Researcher: The target is a cytochrome b5 heme-binding domain-containing protein from Symbiodiniaceae: MGWFQRARESLFSVTGISTVCLFAASWFLATDLIRDYLAAKRASARRALEDQMRVQPRVWSAHELAPFDGSDPSKPILIGVDGEVFNVWRGRDFYGSNGPYGMFAGKDATRYFAKQVVTLEEDDGKDLTEEEKDNMKSWKEFLRYKYDFAGTLA

The starting minibinder is: DDEEDEEEERSAKIQSVFQTLKELAEDGSEEEAEKFLEGAIEGMKENDDDDDEDDVEDKRTHFSPFIKMLFRQQQKNKKKRRRRRRRR

Backbone model:
């Protein structure tokens, strides 16, 4: 009958505490490894899709941008700003056909960003003011930070 | 199929936020629109179990300037209405 007390005391001994700690560490390590593995698989799939949409930098005319307006889901989405072209496919929720900025895709959107408007119907075509140039440059820096450079506009 | 369904649901959530911001620009204030956006972003974080703070910040970065665009256009419209009422 003293056997149960010694077994209980051994369980709370240095050996017993070490064994419990090993099981707890193994459990946390396994759950962390599974979480890391699934996150890495998701990131790898996302990168592969981005690679399929990658564009080699080149010189574009405004006409050449038109097919890249988000209407073809197999093609990247290109936007021109201040003589530079950006691949905004990663932001397709915003720049795609149904997005709030979809009218910018596939064209030189400099004046849209400068005037901070979604339509140019009331635009008078005059030279941009300093404020409008600052707006456009802020947007260009944001696009340069978030998206891949795809070349220049001729 | 599962990736296509997730993208379609995400796009619908973004469209819903966009539509609400447009409505707030007509009848609300910029502060109300900013407060709504913060709540919507918080809701998106709760639905994403993942490490997608970058994805949430990307959405925030796109919606915040849109609020500015909407209220800037509202100010231009108010100026036009004042000019028309001031003289025939």
């Amino acid at each position: 009958m003293g056997w149960f007390q010694r077994a209980r005391e051994s369980l709370f001994s240095v050996t017993g505490i070490s064994t419990v700690c090993l099981f707890a560490a193994s459990w946390f390590l396994a759950t962390d490894l599974i979480r890391d593995y699934l996150a890495a698989k998701r990131a790898s799939a996302r990168r592969a899709l981005e690679d399929q949409m990658r564009v080699q930098p080149r010189v574009w005319s405004a006409h050449e941008l038109a097919p890249f307006d988000g209407s073809d889901p197999s093609k990247p989405i290109l936007i021109g700003v201040d003589g530079e072209v950006f691949n905004v496919w990663r932001g397709r929720d915003f720049y795609g056909s149904n997005g709030p900025y979809g009218m910018f895709a596939g064209k030189d959107a400099t004046r849209y960003f400068a005037k901070q408007v979604v339509t140019l119907e009331e635009d008078d075509g005059k030279d941009l003011t300093e404020e409008e140039k600052d707006n456009m440059k802020s947007w260009k820096e944001f696009l340069r930070y978030k998206y891949d450079f795809a070349g220049t506009l001729a | 199929d599962d990736e296509e369904d997730e993208e379609e649901e995400r796009s619908a959530k973004i469209q819903s936020v966009f539509q609400t911001l447009k409505e707030l620009a007509e009848d609300g204030s910029e502060e109300e629109a900013e407060k709504f956006l913060e709540g919507a972003i918080e809701g998106m974080k709760e639905n994403d179990d993942d490490d997608d703070e970058d994805d949430v910040e990307d959405k925030r970065t796109h919606f915040s300037p849109f609020i500015k665009m909407l209220f800037r256009q509202q100010q231009k419209n108010k100026k036009k209405r004042r000019r028309r009422r001031r003289r025939r």

Modeller: All structures and binding effects here are computed, not measured.

Researcher: The first design is D58E/H62L, in binder helix 3. D58 forms a salt bridge with target K146, while H62 sits among target F94, Y95, Y101, F142 and Y147. Does it at least equal the start?

Modeller: Yes, it is predicted to match it, and the start remains the parent. E58 touches K146 without the salt bridge. L62 keeps most aromatic contacts but loses histidine's hydrogen bonds to Y95 and Y147, suggesting that hydrophobic packing can compensate.

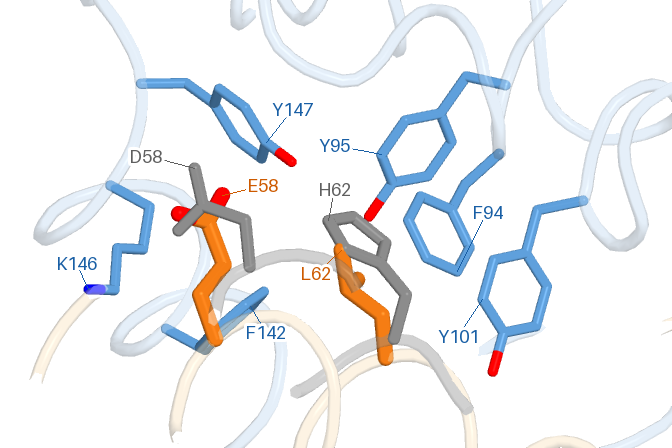
D58E/H62L near target F94, Y95, Y101 and K146, with old side chains gray, new ones orange and target residues blue. Throughout, dashed lines are the polar contacts of just the one model drawn; the description keeps to bonds found in a majority of the models.

Researcher: D52E/D58G/K68N/K80S replaces the binder's salt-bridge partners for target K146 and E122, plus D52 and K68, which lack stable contacts. Is it tolerated?

Modeller: No, predicted affinity drops. No reliable pose emerges, though losing both salt bridges may contribute.

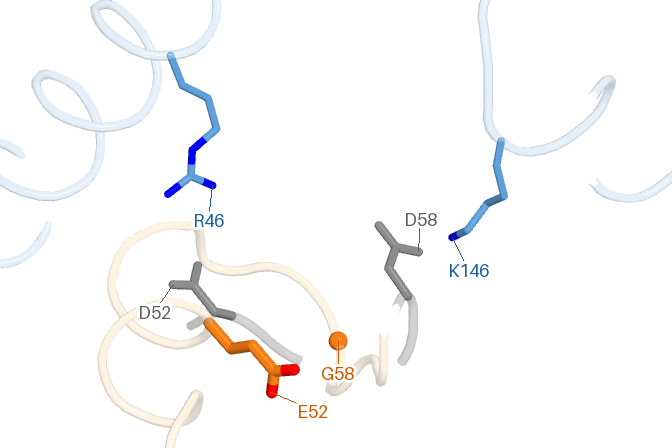
D58G and D52E, overlaid on the parent's pose, near target R46 and K146.

Researcher: In D50T/M69L, binder D50 has no regular partner, while M69 rests against target Y101, Q116 and W139. What is the impact?

Modeller: Most likely negligible, by prediction, so the parent stays. The placement is uncertain, but leucine plausibly preserves methionine's hydrophobic role.

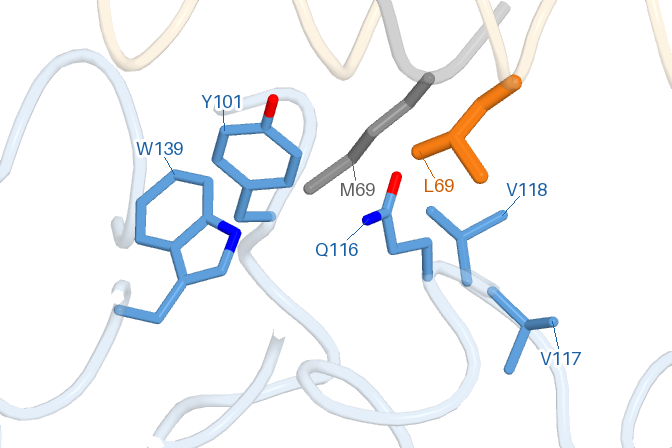
M69L beside target Y101, Q116, V117, V118 and W139.

Researcher: Take R10H/F66Y/M69T/R72E. Besides M69, it replaces R10, paired with target D93; F66, against target P100 and Y101; and R72, grazing target K115 and Q116. Is binding increased, decreased or unchanged?

Modeller: Decreased, in the prediction. Threonine may cover the hydrophobic patch poorly, but there is no dependable pose and no substitution is isolated.

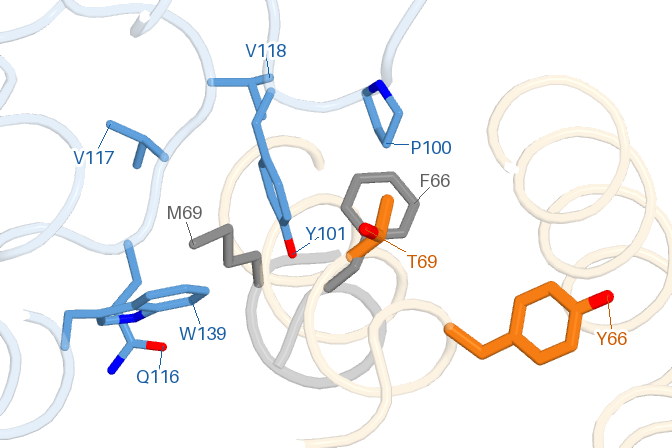
M69T and F66Y, overlaid on the parent's pose, near target P100, Y101, Q116 and W139.

Researcher: E7D/F18E/D58R/H62D revisits 58 and 62 and alters binder helix 1, where E7 pairs with target R92 and F18 covers target P100. Is it a downgrade?

Modeller: Yes, a predicted downgrade, with the geometry unresolved. Burying carboxylates against nonpolar rings is probably costly, and R58 may repel target K146.

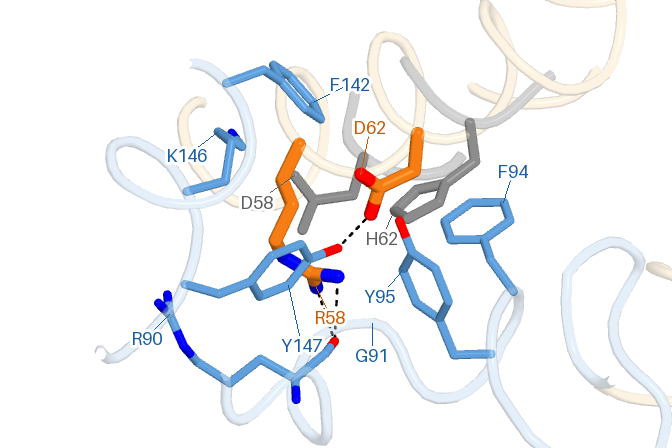
H62D and D58R near target F94, Y95, F142, K146 and Y147.

Researcher: In R72F/K76L, binder R72 only brushes target K115, Q116 and N135, and K76 brushes V117. Is this at least as good as the parent?

Modeller: No, it is predicted to fall short. Those faint contacts don't explain why, and the new pose is unreliable.

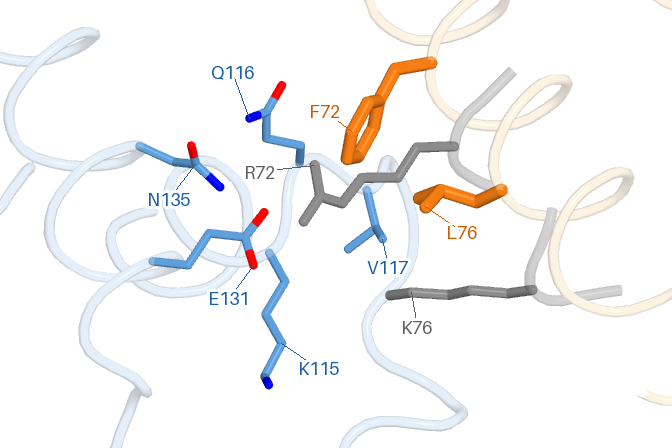
R72F/K76L, overlaid on the parent's pose, near target K115, Q116, V117 and N135.

Researcher: P65G replaces a helix 3 proline lying against target W139. Is it tolerated without loss of affinity?

Modeller: Yes, and predicted affinity improves greatly, making this the parent. G65 only skims target Y101 and W139, but binder T61 now reaches W139 and R72 meets target Q116. Binder R10 loses both its salt bridge to D93 and its unfavorable proximity to R92. Removing the ring may relieve helix strain or let the helix settle closer.

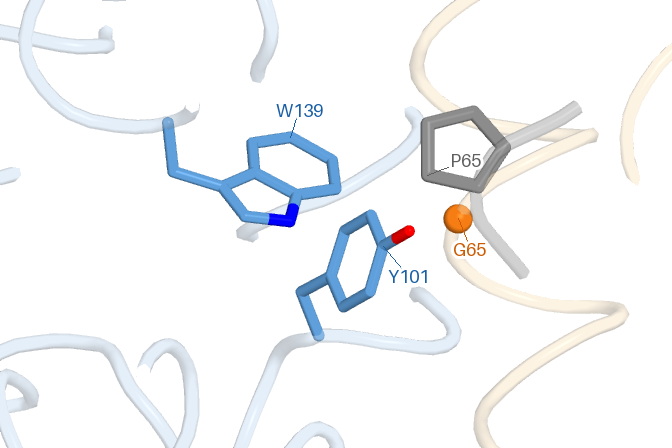
P65G beside target Y101 and W139.

Researcher: Binder T61 now touches target W139 and F142. How would you describe the impact of T61I?

Modeller: Probably negligible in the model, so it isn't kept. Isoleucine meets the same rings, apparently adding little.

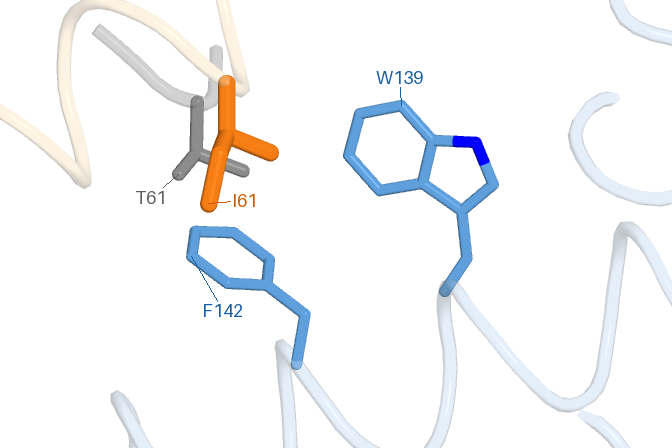
T61I beside target W139 and F142.

Researcher: Consider F18W/F63L/G65H/Q73M. Binder F18 touches target F94 and P100, F63 touches F94, G65 skims Y101 and W139, and Q73 grazes T119. How do you classify the effect?

Modeller: Predicted binding is sharply decreased. W18 shifts to target G99 and P100, L63 keeps F94, and M73 meets T119. H65 lies against W139 while binder T61 loses that contact, so bulk at 65 may undo the closer fit, though the other substitutions could contribute.

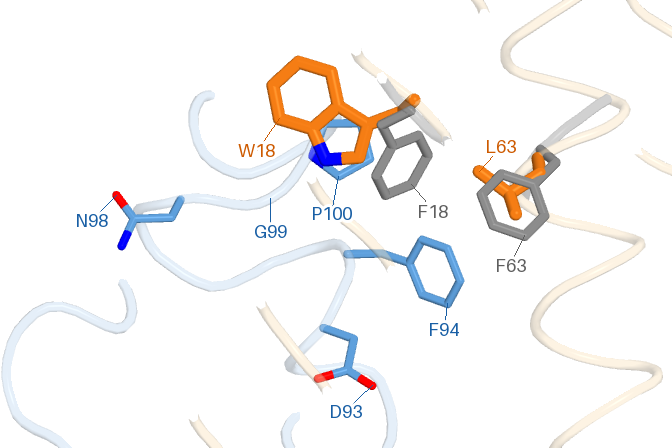
F18W and F63L near target F94, G99 and P100.

Researcher: D1S/T61I/H62Y/F66Y retries I61 and changes the noncontacting D1, H62 in the aromatic pocket, and F66 against target P100, Y101 and V118. Should we consider it a downgrade?

Modeller: No, a predicted upgrade, and the new parent. Y62 keeps the hydrogen bonds to target Y95 and Y147 and reaches W139. Y66 retains P100, V118 and the backbone hydrogen bond to Y101. Since T61I alone is neutral and S1 has no stable contact, the tyrosines are the likelier cause, perhaps through a better-filled pocket.

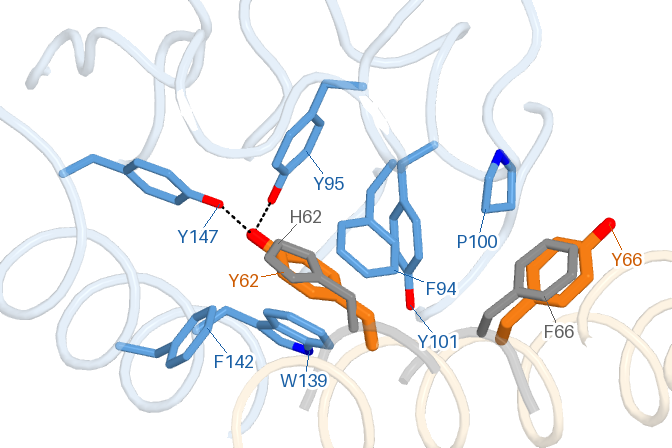
H62Y and F66Y among target F94, Y95, P100, Y101, W139, F142 and Y147.

Researcher: In E6M/K80H, binder E6 lacks a steady partner and K80 pairs with target E122. Does it meet the parent's standard?

Modeller: Yes, it is predicted to match the parent, which stays. M6 gains contact with target R42 while H80 scarcely reaches E122, so gain and loss may cancel.

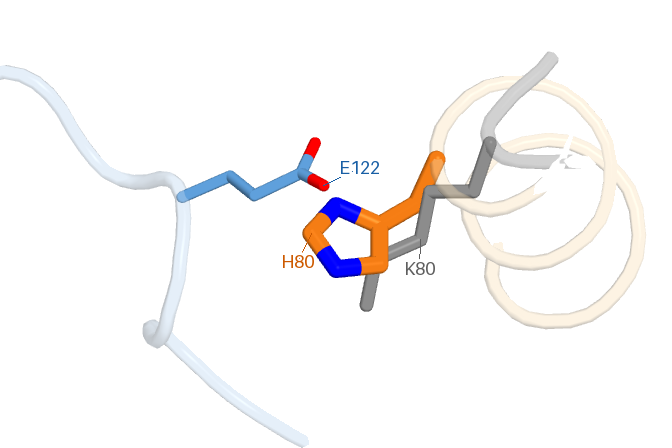
K80H beside target E122.

Researcher: Binder D58 touches target F142 and forms a salt bridge with K146, while K59 leans on target F94. Is D58I/K59I tolerated?

Modeller: Yes, and computed affinity even improves, so it becomes the parent. Both isoleucines keep the packing despite the lost salt bridge. Binder F18 also gains target G99, and Y62 gains Y147. The pocket's rim seems to suit nonpolar side chains, though neither substitution is isolated.

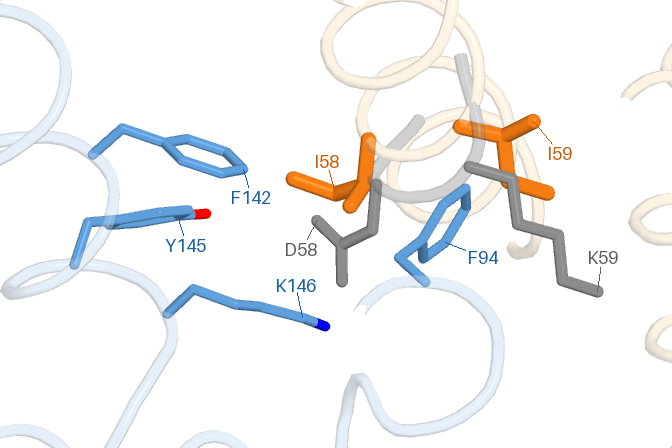
D58I/K59I near target F94, F142, Y145 and K146.

Researcher: E4T/F18I/Y62H/G65L changes the binder's pocket tyrosine and nearby glycine, plus E4, grazing target R42, and F18, spanning target N98 to P100. What is the impact?

Modeller: Most likely negative, as modelled, despite new salt bridges to target R46 and K146. I18 keeps only P100, and H62 loses the hydrogen bond to Y147. L65 contacts target Y101, Q116 and W139, while binder Y66 loses V118. Reduced aromatic coverage and crowding at 65 are both plausible causes.

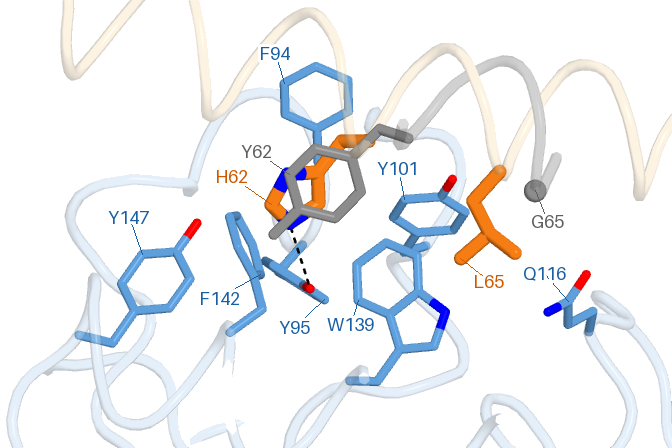
Y62H and G65L near target Y95, Y101, Q116, W139 and Y147.

Researcher: E4K/E7R/Y62F/K80R alters binder residues facing target R42, R92, the aromatic pocket and E122, respectively. Does binding rise, fall or hold?

Modeller: It is predicted to fall steeply, with no trustworthy pose. K4 and R7 may repel the target's arginines, and F62 lacks tyrosine's hydrogen-bonding hydroxyl, but these effects can't be separated.

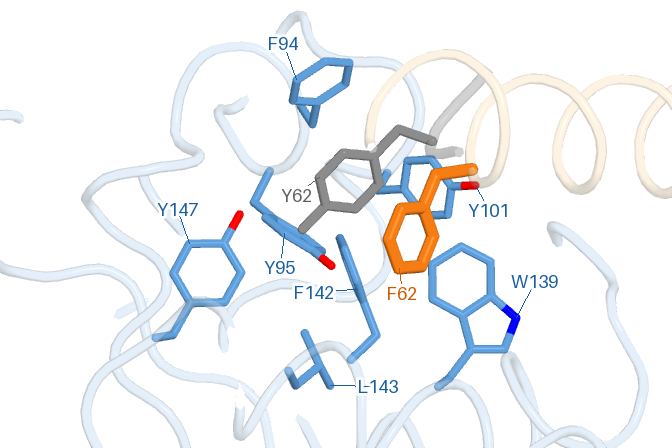
Y62F, overlaid on the parent's pose, among target F94, Y95, Y101, W139, F142 and Y147.

Researcher: E4S/E7V/I14F/Y62M changes the same glutamates and tyrosine, plus binder I14, which lies against target D93 and F94. Is it a downgrade?

Modeller: Yes, a large predicted downgrade. F14 adds target P100, but M62 loses the hydrogen bonds to Y95 and Y147. S4 and V7 make no lasting contact, and helix 1 loses its polar links to target R46, R92 and D93. Together these losses probably outweigh the added packing.

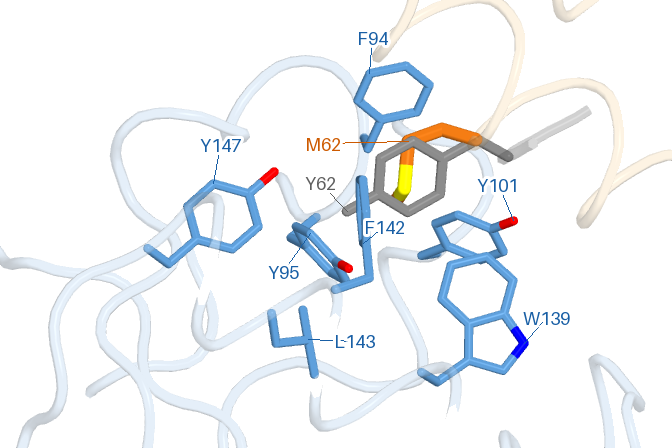
Y62M among target F94, Y95, Y101, W139, F142 and Y147.

Researcher: Which design is best overall?

Modeller: The one carrying D1S/D58I/K59I/T61I/H62Y/P65G/F66Y, which has a confidently modelled interface and far better predicted binding than the start: SDEEDEEEERSAKIQSVFQTLKELAEDGSEEEAEKFLEGAIEGMKENDDDDDEDDVEIIRIYFSGYIKMLFRQQQKNKKKRRRRRRRR

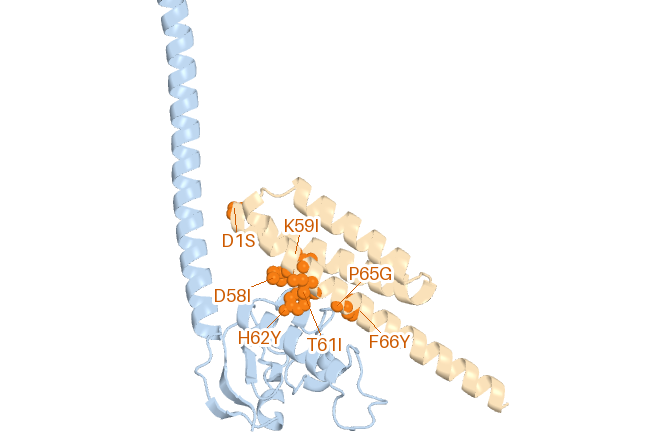
The final complex, with the target pale blue, the binder pale orange and side chains that differ from the start as orange spheres.

Researcher: What does this target want from a binder?

Modeller: The predictions favor a helix fitted closely against the target's aromatic pocket. Glycine at binder position 65 is the only gain traced to a single substitution. Combined substitutions support a pocket-filling, hydrogen-bonding tyrosine at 62 and nonpolar residues at 58 and 59, while 61 accepts threonine or isoleucine.

The favored design also places aromatics at 18 and 66 against target P100, hydrophobic residues at 14 and 63 against F94, and methionine at 69 against Y101. Around the edge, binder E3, E7 and K80 pair with target R46, R92 and E122.

The predictions discourage proline at 65. Less certainly, since these changes come in groups, they also discourage bulk at 65, acids at 18 and 62, hydrophobic residues at 72 and 76, and removing or reversing helix 1's negative charges.